The target is Cullin-5 from Poales, with the sequence: MECYENDFEDFLLKNTADYYSIKAQTWILEDSCPDYLLKAEECLKREKDRVAHYLHSSSEPKLSEKVQHELLTQYASQLLEKEHSGCHALLRDDKVEDLSRMYRIFSRITRGLEPVSQIFKQHVTNEGTALVKQAEDAASNKKP

The starting binder is a nanobody, numbered sequentially rather than by an antibody scheme: EVQLVESGGGLVQAGGSLRLSCVASGITSSIYLLAWYRQPPGNERDWVATISNSGPFYADSVKGRFTVSRDNAKNTLYLQMNSLEPEDTATYYCWDYYNNIWGQGTLVTVSS

Predicted starting complex, target first:
Amino acid sequence: MECYENDFEDFLLKNTADYYSIKAQTWILEDSCPDYLLKAEECLKREKDRVAHYLHSSSEPKLSEKVQHELLTQYASQLLEKEHSGCHALLRDDKVEDLSRMYRIFSRITRGLEPVSQIFKQHVTNEGTALVKQAEDAASNKKP
Amino acid sequence: EVQLVESGGGLVQAGGSLRLSCVASGITSSIYLLAWYRQPPGNERDWVATISNSGPFYADSVKGRFTVSRDNAKNTLYLQMNSLEPEDTATYYCWDYYNNIWGQGTLVTVSS
């Protein structure tokens, strides 16, 4: 396995953060939330594969954290709240596969599922409120 | 897509020099990390040198003897190998770190 100095690891961590920071700035503007998450998941998989084959294993947690931070942690609210593809839209349209991927990805982030849970609770509440209003409106229409 | 093609390998006597080239096409990010690795016969690939926007890093075994550089106009990386030793005998590979793309390698043989 290839050996490297602490100075190289520090450089690699910074270079990796810079690389994915630029990628994220482009992808967040151009992609839907599901497409962004597909790309981010592939990047995390590639990083793990690189370390497993070509780098010192002690670097894997550090590199994975950098990739996760730059692609996901920094953009979590923006991804979940995307108007046409965020968590509310995926729930509304019953996009099970996209929601499963969102859950898998955010579960790896410290407290990452907290905002997902809040959006889910709000969605369920809004649907319940709408059902009650529909029932109220239907009862009013039946009373001549 | 990224493609890497190495060239410049051959037979050289100890103390001699070779320059390897790696033509790298398809790199679209302004941030990059390209590396040279080598695989001695019957062994695993060993890191040799890395080139990035911030400059190069070298393995201790080649420091002072090898120089990595990039010609941005030609999208080509070079590995200048001086004071070659029989222990430098290997197939040399170019690697694009972020795209995880390897070239096919170029053989360097250093005879005593």

All structures and outcomes described here are computed predictions, and none has been measured.

The first mutant combines F57H in CDR2 with Y98F in CDR3 and is predicted to bind more weakly than the starting design. Phe98 still rests against target Thr16 and Tyr19, but without a hydroxyl it loses the hydrogen bonds to Asn15 and Thr16. His57 stays on target Phe11 and exchanges Phe8 for Asp7. The missing hydroxyl is a plausible cause, although the two mutations cannot be separated.

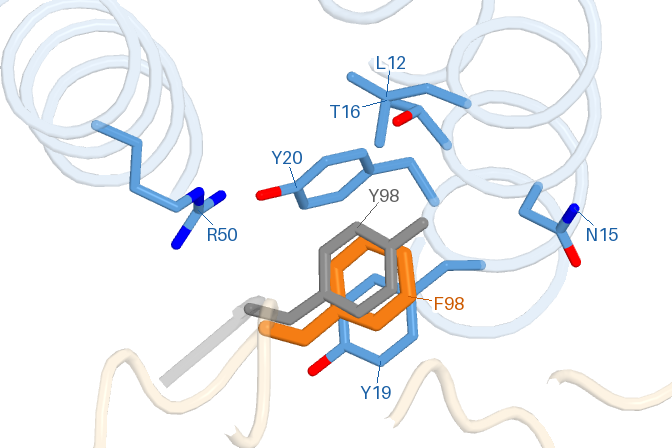
Y98F is shown with the old side chain in gray, the new one in orange, and target residues including Asn15, Thr16 and Tyr19 in blue. Here and below, any dashes link polar atoms that lie close in one sampled model; a bond that most other predictions lack is treated as absent in the text.

Making L33M and Y97D in the starting design is computed to be highly unfavorable. Originally, Leu33 touches target Phe11, while Tyr97 lies against target Leu12, Arg50 and Leu55 and hydrogen bonds to Glu47. The mutant cannot be placed reliably on the target, so its contacts are unknown. Aspartate would presumably give up the ring's packing and bring a negative charge near Glu47.

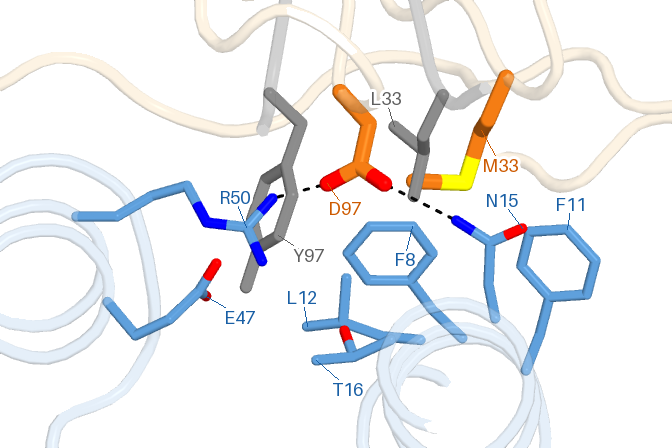
Y97D and L33M are shown with target Phe11, Leu12, Glu47 and Arg50.

With I31V and F57S, the nanobody is predicted to bind more weakly than the starting design. Val31 keeps the isoleucine's contacts with target Asp18, Tyr19 and Ile22, whereas the small Ser57 reaches target Phe11 but no longer Phe8. A salt bridge from binder Lys63 to target Glu5 also disappears. Reduced coverage of the target's aromatic rings may account for part of the loss.

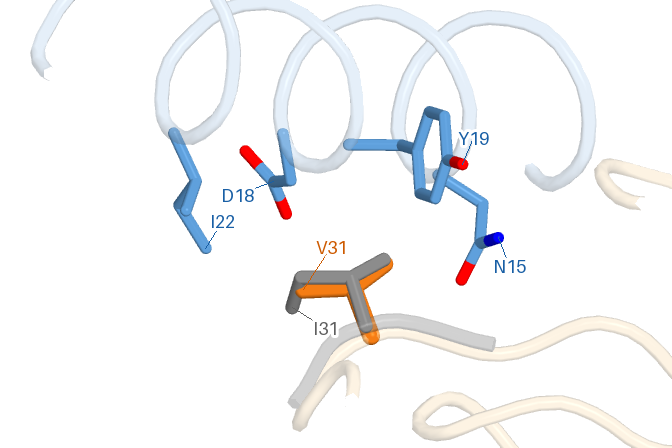
I31V is shown beside target Asp18, Tyr19 and Ile22.

The pair I31Y and Y98W is computed to be unfavorable relative to the starting design. Tyr31 adds hydrogen bonds to target Asn15 and Asp18 but leaves Ile22. Trp98 spreads over target Asn15, Thr16, Tyr19 and Tyr20, yet makes none of the tyrosine's hydrogen bonds. Broader packing and new polar contacts apparently do not make up for those lost.

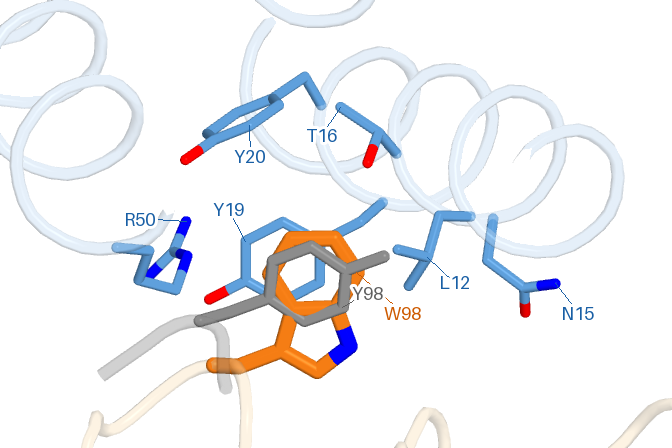
Y98W is shown among target Asn15, Thr16, Tyr19 and Tyr20.

A mutant carrying T28P, S54D, Y97P and Y98N is predicted to bind far more weakly than the starting design, and no dependable bound arrangement emerges. Thr28 had only grazed target Lys23, and Ser54 had touched target Phe11, but the CDR3 tyrosines supplied extensive packing and hydrogen bonding. Removing both rings probably matters most, although the prolines could also distort their loops.

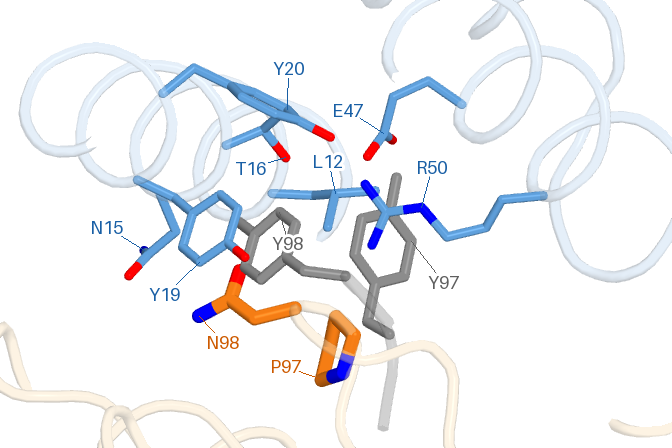
Y98N and Y97P are shown with target Leu12, Asn15, Tyr19, Glu47 and Arg50.

Introducing S29D and F57H gives a mutant predicted to bind more tightly than the starting design, and it becomes the best design so far. In CDR1, Asp29 keeps the serine's contact with target Tyr19 and adds a salt bridge to Lys23. His57 lies against target Phe8 and Phe11, as phenylalanine did. The new charge pair is a reasonable explanation, with histidine preserving a flat ring against the aromatic patch, but neither mutation is tested alone.

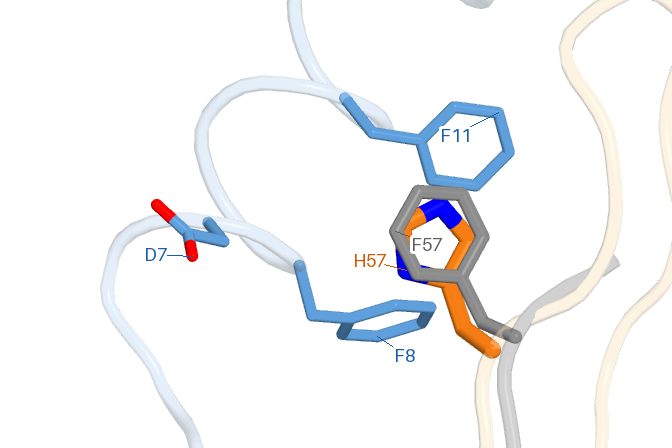
F57H is shown next to target Asp7, Phe8 and Phe11.

On this background, T50F and S54Q are computed to be favorable, and both are carried forward. Binder Phe50 contacts target Phe8 as threonine did, while Gln54 only brushes target Lys14 and Asp18, where serine had been marginally in touch with Phe11. CDR1 also shifts: Tyr32 settles against target Asn15 and Tyr19, and Asp29 loses its salt bridge. A phenyl ring may fill the space beside Phe8 better, though the contacts do not clearly explain the gain.

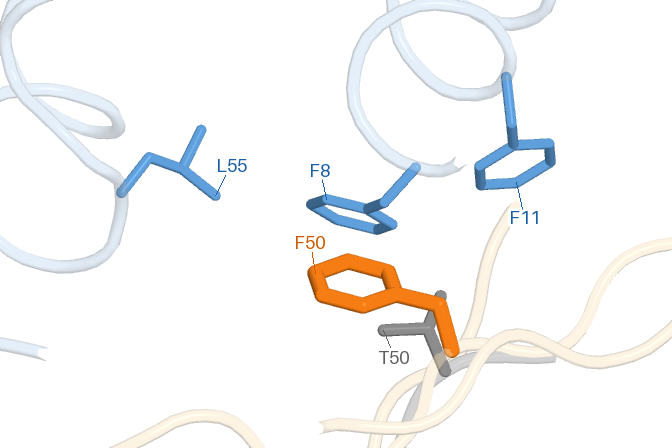
T50F is shown with target Phe8, Phe11 and Leu55.

Adding Y97F and N100Y yields a nanobody predicted to bind much more weakly than the best design so far. Phe97 retains the packing against target Leu12, Arg50 and Leu55 but cannot hydrogen bond to Glu47. Tyr100, replacing an asparagine that scarcely reached target Arg46, hydrogen bonds to target Asp49 and leans on Arg50. A large loss despite these additions suggests that the Tyr97 hydroxyl matters, though a cost from the bulkier residue at 100 remains possible.

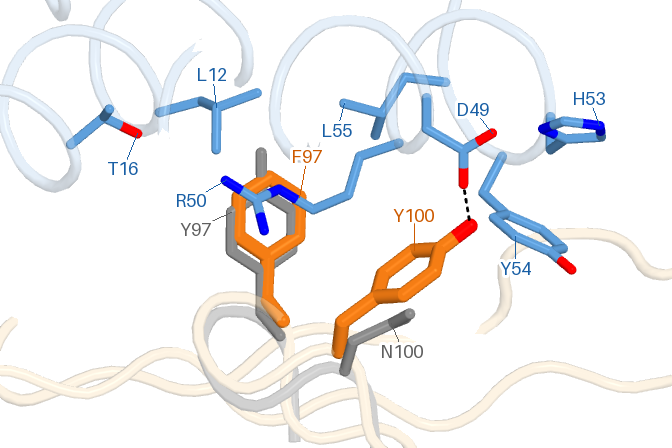
Y97F and N100Y are shown with target Leu12, Asp49, Arg50 and Leu55.

Together, I31V, Y32D, N99D and N100D are computed to be favorable, and all four join the best design so far. Asp100 forms salt bridges with target Arg46 and Arg50, whereas Asp99 stays at the fringe of Arg46. Val31 sits against target Asp18, Tyr19 and Ile22, where Ile31 had ceased to make steady contact. Asp32 trades the tyrosine's packing for a backbone hydrogen bond to target Asn15, and Asp29 regains its bridge to target Lys23. Both charge complementarity and a better seated CDR1 may contribute.

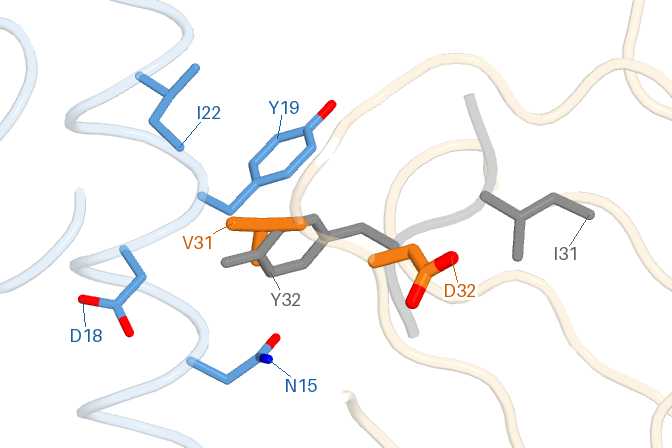
Y32D and I31V are shown beside target Asn15, Asp18, Tyr19 and Ile22.

The next mutant, H57N with W95Y, is predicted to bind more weakly than this updated design. Asn57 keeps target Phe8 and Phe11 but loses Asp7, and Tyr95 keeps target Arg50 but loses Tyr54. Binder Asp100 also gives up its bridge to target Arg46. Both replacements are smaller, so they may simply cover less of the target.

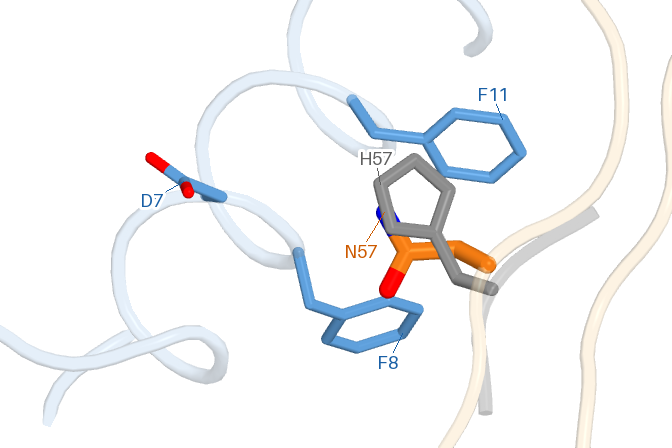
H57N is shown near target Asp7, Phe8 and Phe11.

Combining F50Y with Y98H is computed to be unfavorable against the best design so far. Binder Tyr50 touches target Phe8 only, whereas Phe50 in that design also reaches Phe11. His98 still hydrogen bonds to target Asn15, but loses the bonds to the backbone of Asn15 and Thr16 and the contact with Tyr20. The salt bridges of binder Asp100 vanish as well. Histidine may be too short to reach where the tyrosine hydroxyl does.

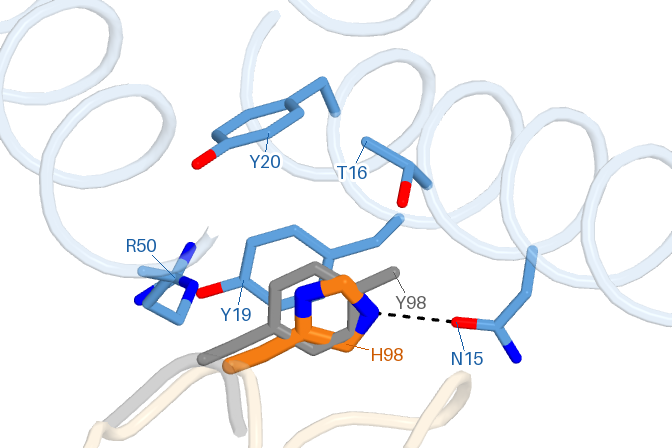
Y98H is shown with target Asn15, Thr16, Tyr19 and Tyr20.

When F50N and Y97F are introduced, the nanobody is predicted to bind far more weakly than the best design so far. Its position on the target is too uncertain to assign contacts. The mutations remove the ring that covered target Phe8 and Phe11 and the hydroxyl that bonded to target Glu47, so separate parts of the interface probably suffer at once.

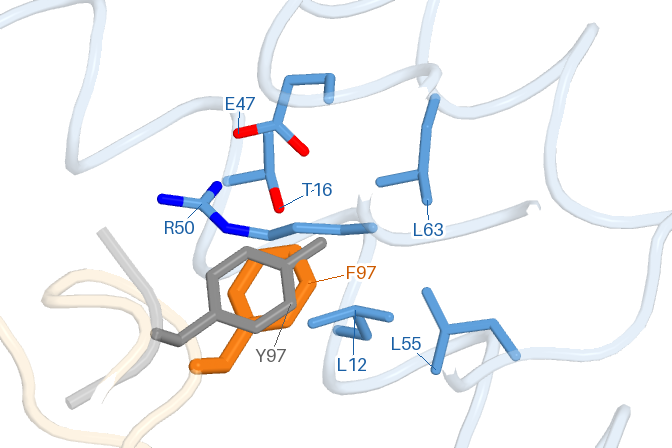
Y97F is shown among target Leu12, Glu47, Arg50 and Leu55.

The mutations D32N and Y98M are computed to be strongly unfavorable. Asn32 lacks the backbone hydrogen bond to target Asn15 seen in the best design so far and finds no stable partner. Met98 lies against target Thr16 and Tyr19 but makes none of the tyrosine's hydrogen bonds. As with phenylalanine and tryptophan at this position, hydrophobic contact alone seems a poor substitute.

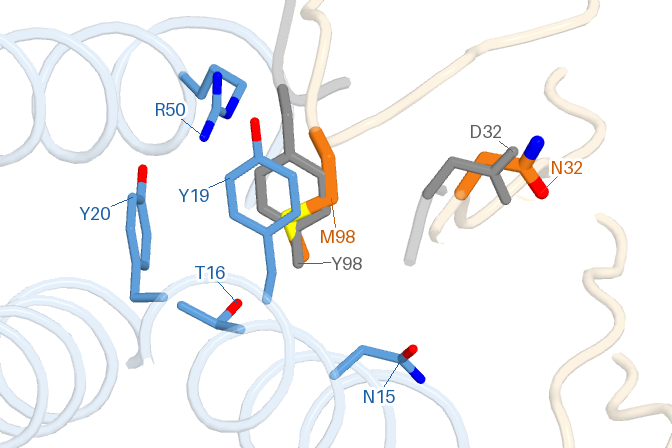
Y98M and D32N are shown with target Asn15, Thr16 and Tyr19.

A mutant with S30Y and F50I is predicted to bind much more weakly than the best design so far. Ser30 had only skimmed target Ile22, and Tyr30 makes no lasting contact, while Ile50 still touches target Phe8 and Phe11. These local changes explain little. Nearby, binder Asp29 loses target Tyr19 and Lys23, and binder Val31 loses target Asp18, so a displaced CDR1 may be involved.

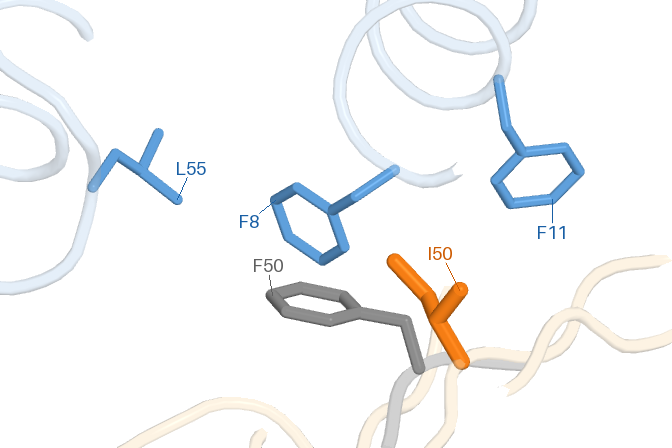
F50I is shown beside target Phe8, Phe11 and Leu55.

Pairing F50L with S52G is computed to be very unfavorable compared with the best design so far. Leu50 maintains contact with target Phe8 and Phe11, but Gly52 largely gives up the serine's contact with Phe11. Binder Asp29 and Val31 both come away from target Tyr19. An aliphatic side chain may match the aromatic patch less well than a phenyl ring, and glycine may loosen CDR2.

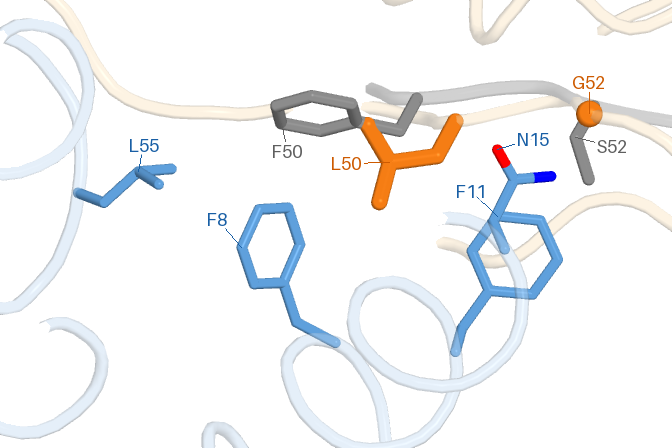
F50L and S52G are shown with target Phe8, Phe11 and Asn15.

With S30H and Y97W, the nanobody is predicted to bind far more weakly than the best design so far, and no trustworthy complex is obtained. Ser30 was peripheral, whereas Tyr97 fitted among target Leu12, Glu47, Arg50 and Leu55. Tryptophan may be too bulky for that site and unable to reproduce the hydrogen bond to Glu47.

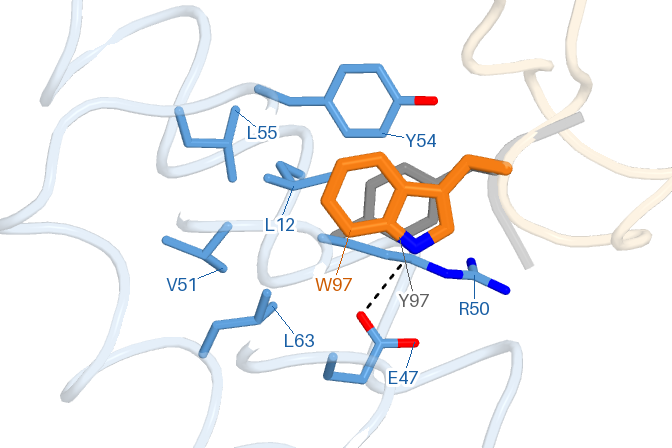
Y97W is shown among target Leu12, Glu47, Arg50 and Leu55.

The best design overall carries S29D, I31V, Y32D, T50F, S54Q, F57H, N99D and N100D. It has a confidently modelled interface and is predicted to bind far more tightly than the starting nanobody.

Its sequence is: EVQLVESGGGLVQAGGSLRLSCVASGITDSVDLLAWYRQPPGNERDWVAFISNQGPHYADSVKGRFTVSRDNAKNTLYLQMNSLEPEDTATYYCWDYYDDIWGQGTLVTVSS

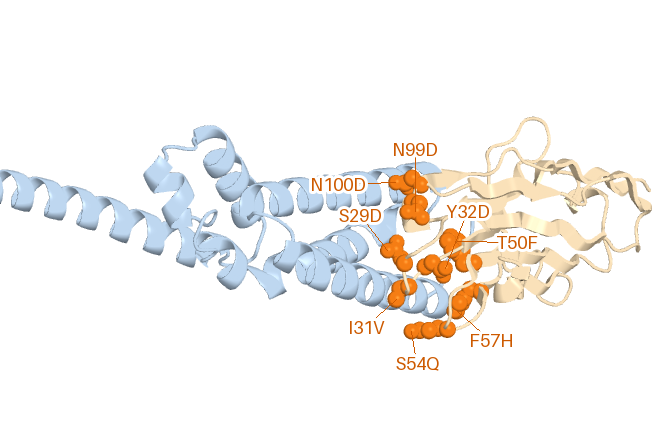
The whole final complex is shown with the target in pale blue, the binder in pale orange, and side chains that differ from the start as orange spheres.

Against this largely helical surface, the predictions favor tyrosine at binder positions 97 and 98, where ring and hydroxyl both have partners. Tyr97 sits among target Leu12, Arg50 and Leu55 and bonds to Glu47, while Tyr98 lies against target Tyr19 and Tyr20 and bonds to Asn15 and the Thr16 backbone. Every mutant that replaces either is predicted to bind more weakly. Rings are also favored over the target's aromatic residues, with binder Phe50 and His57 covering target Phe8 and Phe11, and binder Tyr37, Trp95 and Trp102 meeting target Tyr54.

Around this core, the predictions favor acidic side chains facing basic ones, with Asp29 at target Lys23 and Asp100 at target Arg46 and Arg50. A branched hydrophobic residue at binder position 31 suits target Tyr19 and Ile22, and the backbone at position 32 bonds to target Asn15. They disfavor designs that replace Phe50 with aliphatic or more polar residues, put rings at binder positions 30 or 100, shrink Ser52 or Trp95, or remove the ring at 57. Because every mutant carries more than one mutation, each of these preferences is inferred from combinations.